Side-chain changes in a minibinder against TsaE

The target was the tRNA threonylcarbamoyladenosine biosynthesis protein TsaE from Candidatus Gottesmanbacteria.

Target sequence: MKYITSNVAETEQIAKSIGERLKGGEVLCLYGDLGSGKTTFTQALGRHIGIKKRILSPTFIIVRHYDIDNKIIRNFYHLDLYRLSSIEESQDLDINQFLGKPGNITVIEWPEKIEKIIQKKRINIYFKYINENTREITVDG

Starting minibinder sequence: MLRRVDHDSELDDLSDDALVYVDFVDRETGRVRESFIMTKRAYREHKDELKREILREGYDPEVYVR

The two are predicted to dock like this:
């Protein structure tokens, strides 16, 4: 499904709509350049599933994990792989311990860095910068 | 295989690209509420800000390396 957004609130509504469908175990792969709306989407998704405080996404944090007090979705993982140089560097991130597991939601920015280890059953979201106020968001999965 | 680090100087012999694992632990329950993974370089650059945030939230930091 393809969306054209005119502001931050519209991106946040897409994240909320996807969040309403989450059952635990989903992997969301976010494709797109810096400034394309990935962080806005991730922050809104995190708030929807119960993360009450800021989700600052400084590029120096490779993996963030939140323990959520929820019966269905207990863990939220946010990976920002921008700085990863090779798939071999991902081995110490222990991704296989949490990726796709029941009760976990995993959001991956720059998923192309580890494409070979990501499961086929996933939600691919493509963010395209159009202009200052406009983004194109395509959800596949 | 992770080992706890209590003092910053224990990181001196690690490369700048080595990973540092930071847990935010609820003092009352012992539950890890949040966790971060970053490079040693990033940790040393930002650790004071991160620790201030953890203390403001009422959690204790625990720092680990592989």
């Amino acid at each position: 499904m393809k969306y054209i957004t005119s502001n931050v609130a519209e991106t946040e509504q897409i994240a909320k709509s996807i969040g309403e469908r989450l059952k635990g175990g989903e992997v969301l792969c976010l494709y797109g350049d810096l400034g394309s709306g990935k962080t806005t989407f991730t922050q809104a998704l995190g708030r929807h599933i119960g993360i009450k405080k800021r989700i600052l996404s400084p590029t120096f944090i490779i993996v963030r994990h939140y323990d959520i007090d929820n019966k269905i979705i207990r863990n939220f993982y946010h990976l920002d792989l921008y700085r990863l140089s090779s798939i071999e560097e991902s081995q110490d991130l222990d991704i296989n311990q949490f990726l796709g597991k029941p009760g976990n939601i995993t959001v991956i920015e720059w998923p192309e860095k580890i494409e070979k280890i990501i499961q086929k059953k996933r939600i691919n979201i493509y963010f395209k910068y159009i202009n200052e106020n406009t983004r194109e968001i395509t959800v596949d999965g | 295989m992770l080992r706890r680090v209590d003092h910053d100087s224990e990181l001196d012999d690690l490369s700048d690209d080595a990973l540092v694992y930071v847990d935010f632990v609820d003092r009352e329950t012992g539950r890890v509420r949040e966790s971060f993974i970053m490079t040693k370089r990033a940790y040393r650059e930002h650790k004071d800000e991160l620790k201030r945030e953890i203390l403001r939230e009422g959690y204790d930091p625990e720092v680990y390396v592989r």

All structures and effects on binding were computed from a model's assessment of the predicted interface, and none was measured.

The first candidate combined Glu34→Asp and Ile37→Phe in the binder's second strand and underperformed its parent, the starting design, by a wide margin in silico. The shorter Asp34 kept a salt bridge to target Arg64 but lost those to Lys53 and Arg54. Phe37 retained backbone pairing with target Ile62 and Val63 but no longer packed against Leu93. Responsibility could not be assigned to either change, and both were discarded.

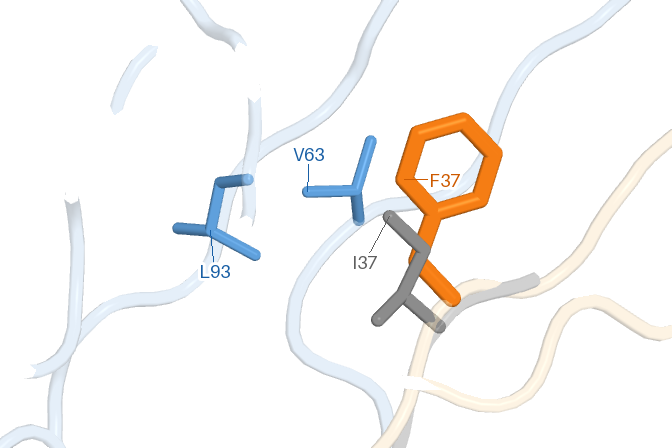
Ile37→Phe near target Val63 and Leu93, with the old side chain in gray, the new one in orange and target residues in blue. Throughout, dashed lines are the polar contacts of just the one model drawn; the text follows the consensus of the predictions, so the two can differ.

Met38→Leu in the second strand, together with His46→Arg in the second helix, roughly matched the parent in silico. Both positions lay against target Phe60 before and after, suggesting that this aromatic ring accepted different neighbours with enough hydrocarbon surface. Neither change was kept.

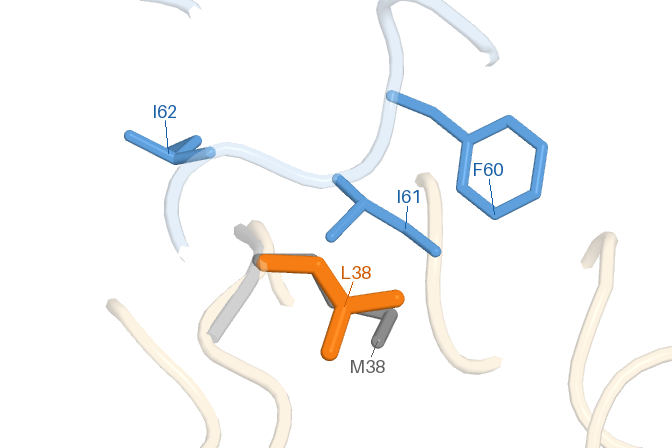
Met38→Leu beside target Phe60, Ile61 and Ile62.

Ile37→Val alone made no appreciable computed difference and was not adopted. Valine preserved the backbone pairing and the packing against target Val63. It fell short of target Leu93, but binder Leu19 picked up that contact, possibly compensating for the smaller side chain.

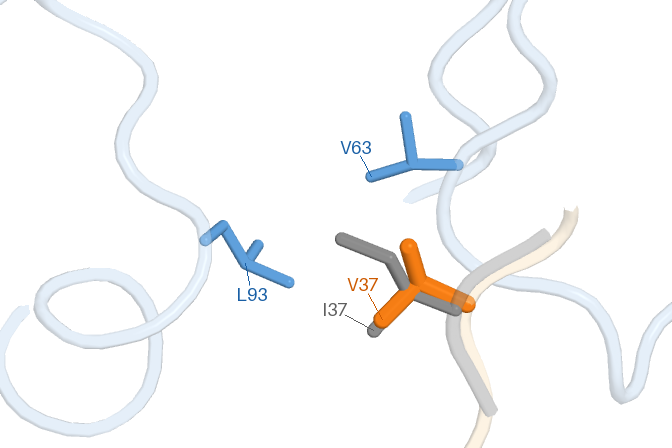
Ile37→Val with target Val63 and Leu93.

The loop change Val32→Lys also performed on a par with the parent, which was retained. Valine had only grazed target Asp67, and lysine merely brushed His65 and Asp67. The added positive charge thus formed no salt bridge despite the nearby acid.

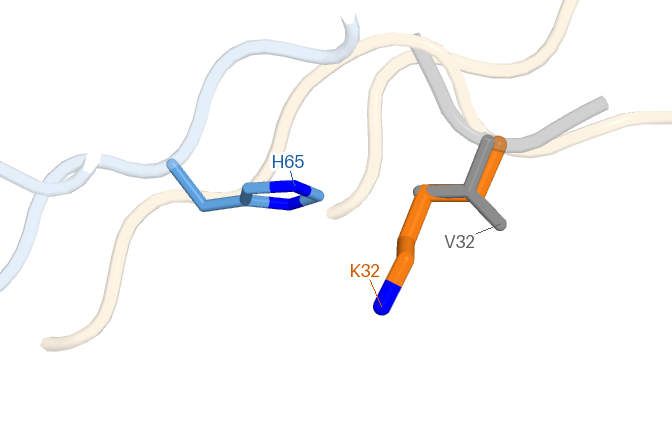
Val32→Lys near target His65.

With Glu57→Leu in the second helix, the candidate outperformed the parent in silico. Glutamate had formed a salt bridge with target Lys53, whereas leucine packed against that residue and made a backbone hydrogen bond to it. Lysine has a long hydrocarbon stem, and covering it may have been worth more than a charge pair competing with water. This candidate became the parent.

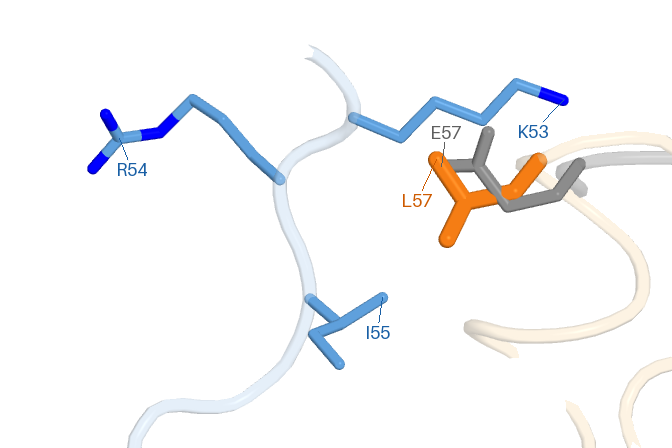
Glu57→Leu with target Lys53, Arg54 and Ile55.

Leu57→Asp, paired with Tyr59→Asp in the following loop, underperformed the new parent and was rejected. Leu57 and Tyr59 had each packed against and hydrogen-bonded to target Lys53, but neither aspartate held a persistent target contact. Short acids seemed poor substitutes for the larger side chains, even though their charge complemented the lysine.

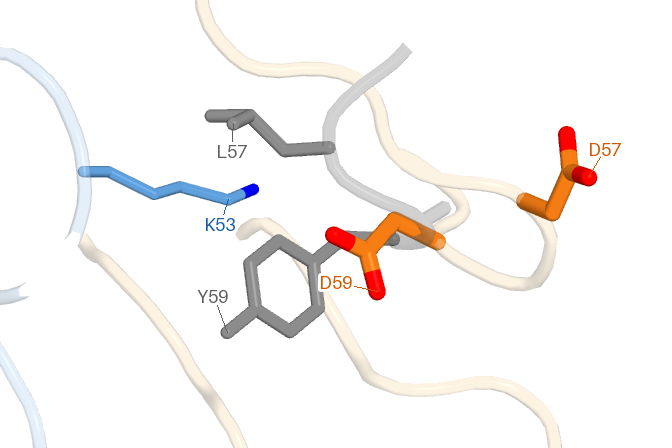
Leu57→Asp and Tyr59→Asp near target Lys53, with the old binder superimposed on the new pose.

The single change Arg31→Asn likewise underperformed in silico. From the loop before the binder's second strand, arginine had formed salt bridges with target Asp67 and Asp69, while the shorter, neutral asparagine made no lasting contact. Those bridges apparently outweighed any repulsion from nearby target Arg74, and Arg31 stayed.

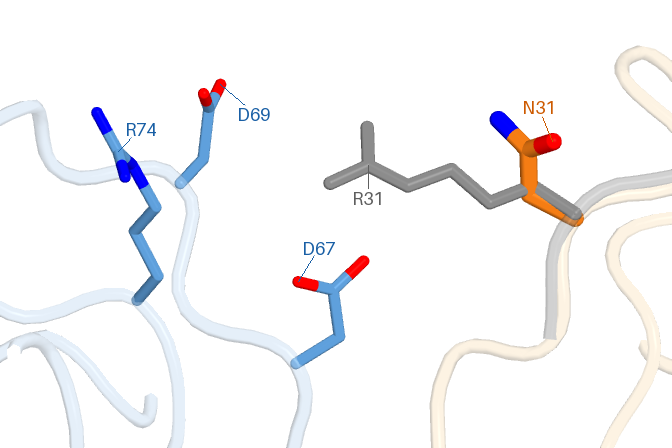
Arg31→Asn with target Asp67, Asp69 and Arg74.

A candidate carrying Ser35→Asp and Phe36→Thr in the second strand was about level with the parent. Asp35 kept the backbone pairing with target His65 and added packing and further hydrogen bonding to it. Thr36 still met target Ile61 and Arg64 but lacked the ring's reach to Ile55. Gains and losses may have cancelled, and the pair was not carried forward.

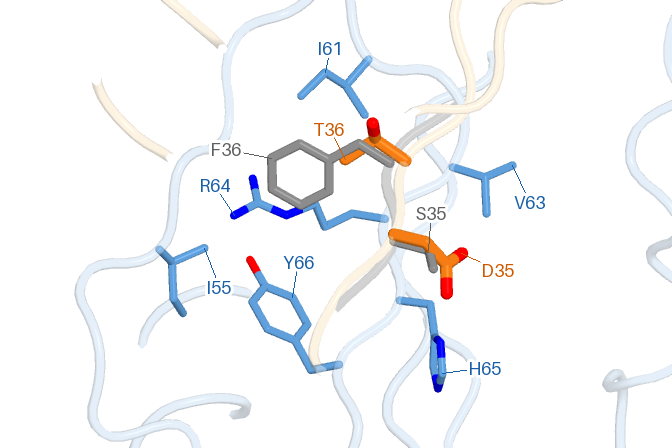
Phe36→Thr and Ser35→Asp with target Ile55, Ile61, Val63, Arg64, His65 and Tyr66.

Combining Glu34→Pro with Leu57→Asp gave a candidate that greatly underperformed in silico and was discarded. Pro34 still rested against target Tyr66, and Asp57 kept the backbone hydrogen bond to target Lys53 while losing the packing. These modest differences did not explain so large a decline. Proline lacks an amide hydrogen and fits poorly within strands, so backbone strain was plausible, although its effect was not isolated.

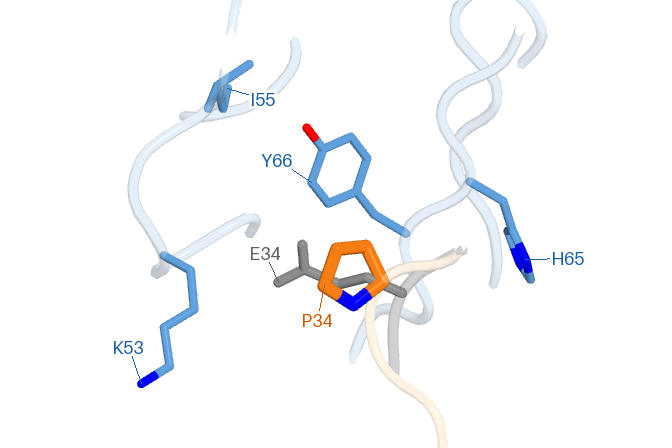
Glu34→Pro with target Lys53, Ile55, His65 and Tyr66.

Met38→Trp underperformed the parent and was dropped. Methionine had contacted both target Phe60 and Ile61, whereas tryptophan contacted only Ile61, and binder Leu57 also lost its packing against target Lys53. Since the tolerated leucine at position 38 had kept the Phe60 contact, the large, rigid indole was probably a poorer fit beside that ring.

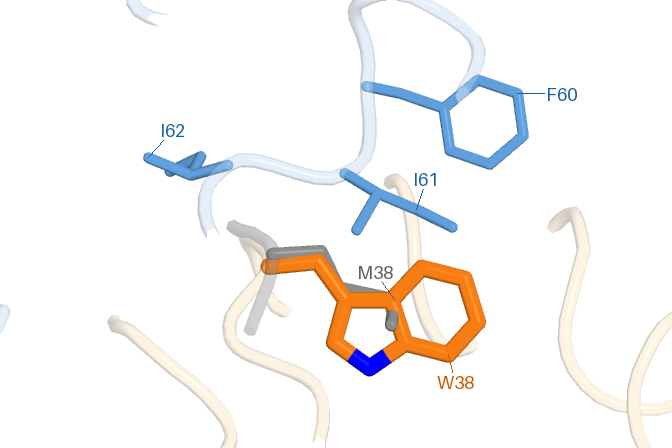
Met38→Trp beside target Phe60, Ile61 and Ile62.

Ser35→Gln with Thr39→Val, both in the second strand, left computed performance essentially unchanged, and the parent stood. Gln35 maintained the backbone pairing with target His65, and valine, like threonine, only skimmed target Ile62. Binder Leu57 again lost its packing against target Lys53, suggesting that this loss alone need not be costly.

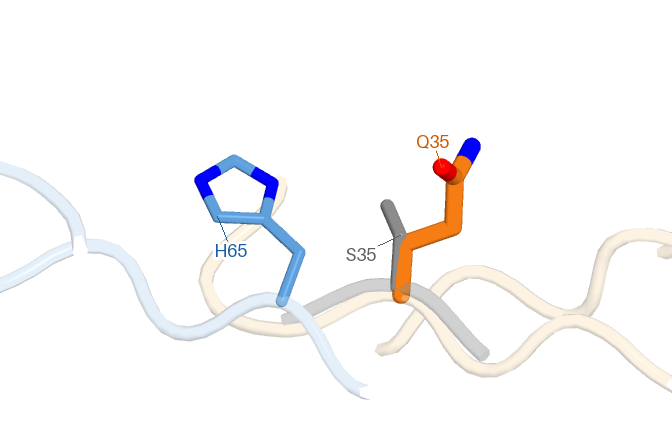
Ser35→Gln beside target His65.

Thr39→Lys neither outperformed nor underperformed the parent to any clear degree and was not kept. Lysine packed against target Ile62, hydrogen-bonded to Ser85 and the Arg83 backbone, and formed a salt bridge with Glu89. The richer contacts did not account for the flat result, though binder Asp17 now lay near target Glu89, where repulsion may have offset them.

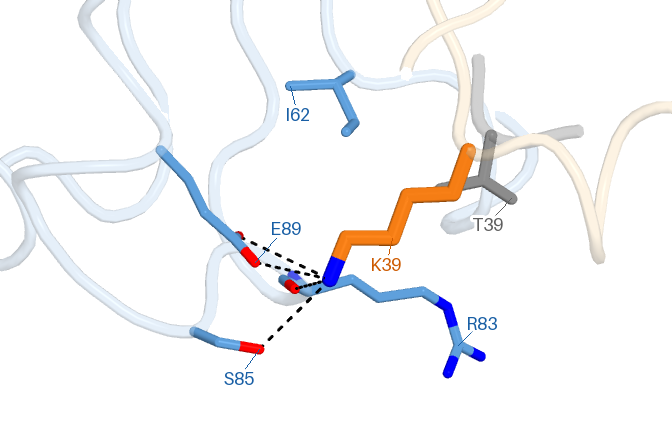
Thr39→Lys with target Ile62, Arg83, Ser85 and Glu89.

Tested alone, Tyr59→Asp underperformed in silico. The tyrosine's hydrogen bond and packing with target Lys53 disappeared, and aspartate found no stable partner. Binder Glu34 gained salt bridges to target Lys53 and Arg64 without rescuing the candidate. Losing the tyrosine could therefore have explained the earlier decline with aspartates at both 57 and 59. Tyr59 was retained.

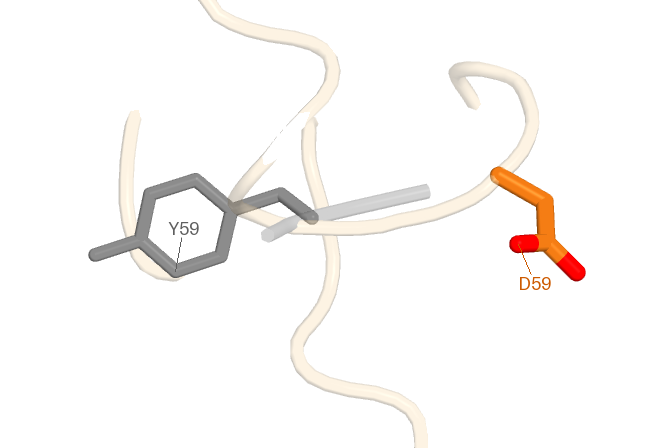
Tyr59→Asp, with the old binder superimposed on the new pose.

Leu19→Phe in the first strand, made together with Ser35→Thr, outperformed the parent in silico. Leucine had packed against target Asp92 and Leu93, and the larger ring kept both while extending to Ile62, spanning a helix and a strand of the target. Thr35 paired with target His65 through its backbone just as serine had. The contacts pointed to broader hydrophobic packing as the explanation, but the changes were not tested separately. Both passed into the new parent.

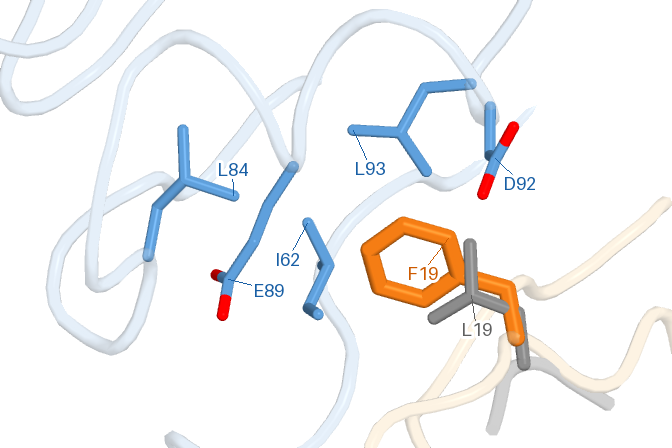
Leu19→Phe with target Ile62, Leu84, Glu89, Asp92 and Leu93.

When Arg31→Met was combined with Arg66→Phe at the binder's C terminus, the candidate underperformed severely in silico. Met31 gave up the salt bridges to target Asp67 and Asp69. Phe66 packed against target Asp92 but lost the hydrogen bond to its backbone and the salt bridge to Asp94. Nonpolar side chains seemed ill suited to these acidic patches, although the share owed to position 66 was unresolved. Both arginines remained.

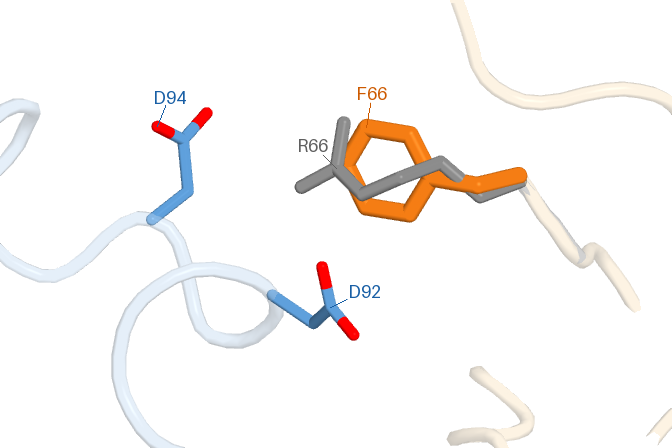
Arg66→Phe with target Asp92 and Asp94.

Ile37→Thr performed about as well as the parent and was not adopted. Like valine, threonine preserved the backbone pairing and the packing against target Val63 while losing Leu93. All three residues are β-branched and favor strands, which may have mattered more here than reaching Leu93.

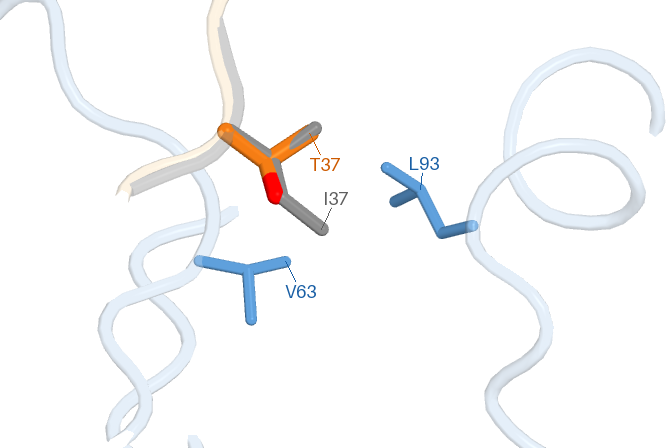
Ile37→Thr with target Val63 and Leu93.

Ser15→Pro in a binder loop, together with Phe36→Tyr, had no clear effect in silico, leaving the parent in place. Position 15 made no sustained target contact in either form. Tyrosine lay against target Ile61 and Arg64 as phenylalanine had, and its hydroxyl added no interaction with the target.

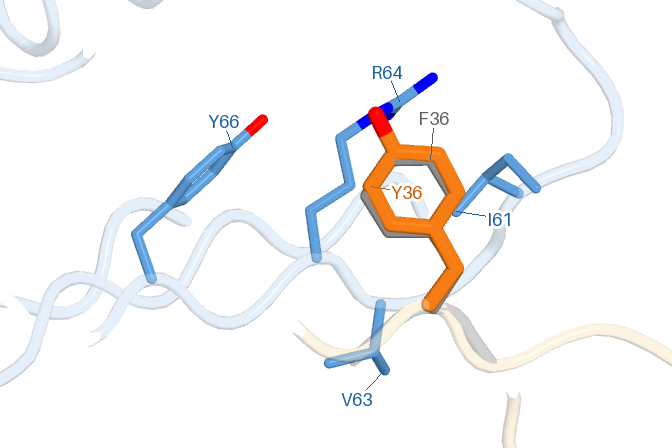
Phe36→Tyr with target Ile61, Val63, Arg64 and Tyr66.

The best design overall carried Leu19→Phe, Ser35→Thr and Glu57→Leu. It outperformed the starting design in silico, and its interface was predicted with confidence.

Final sequence: MLRRVDHDSELDDLSDDAFVYVDFVDRETGRVRETFIMTKRAYREHKDELKREILRLGYDPEVYVR

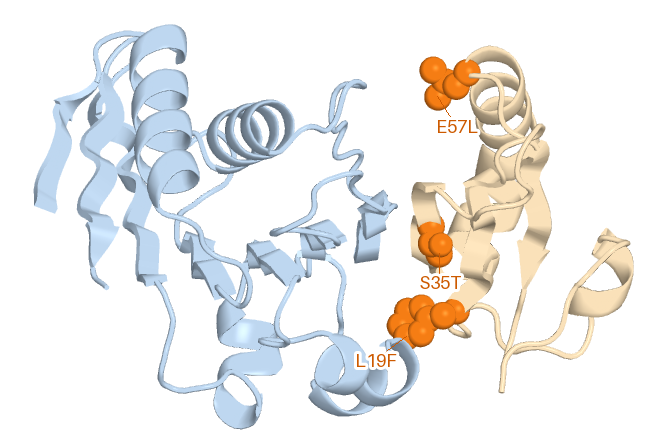
The final complex, with the target in pale blue, the binder in pale orange and side chains that differ from the start as orange spheres.

Taken together, the predictions favored a binder whose second strand paired with target residues Ile62 to Asp67 through the backbone at binder positions 33, 35 and 37. Position 35 accepted several polar side chains, and position 37 accepted β-branched ones. Around this strand, the preferred design placed an aromatic ring at position 19, introduced alongside Thr35, against target Ile62 and Leu93, and methionine at 38 against target Phe60, where leucine was also tolerated. Long, positive side chains flanked the pairing, with binder Arg31 and Arg33 meeting target Asp67 and Asp69, and binder Arg66 meeting target Asp92 and Asp94. Near target Lys53, the predictions preferred binder Leu57 and Tyr59 to acids, although neither held a steady target contact in the final model, leaving the reason uncertain.

The predictions disfavored removing the binder's Arg31, placing tryptophan at 38 or placing aspartate at 59. Aspartate or proline at 34, aspartate at 57 and phenylalanine at 37 or 66 also warranted caution, though each was tested only within a pair that underperformed. Extra polar contacts at positions 35 and 39 brought no evident gain in predicted binding.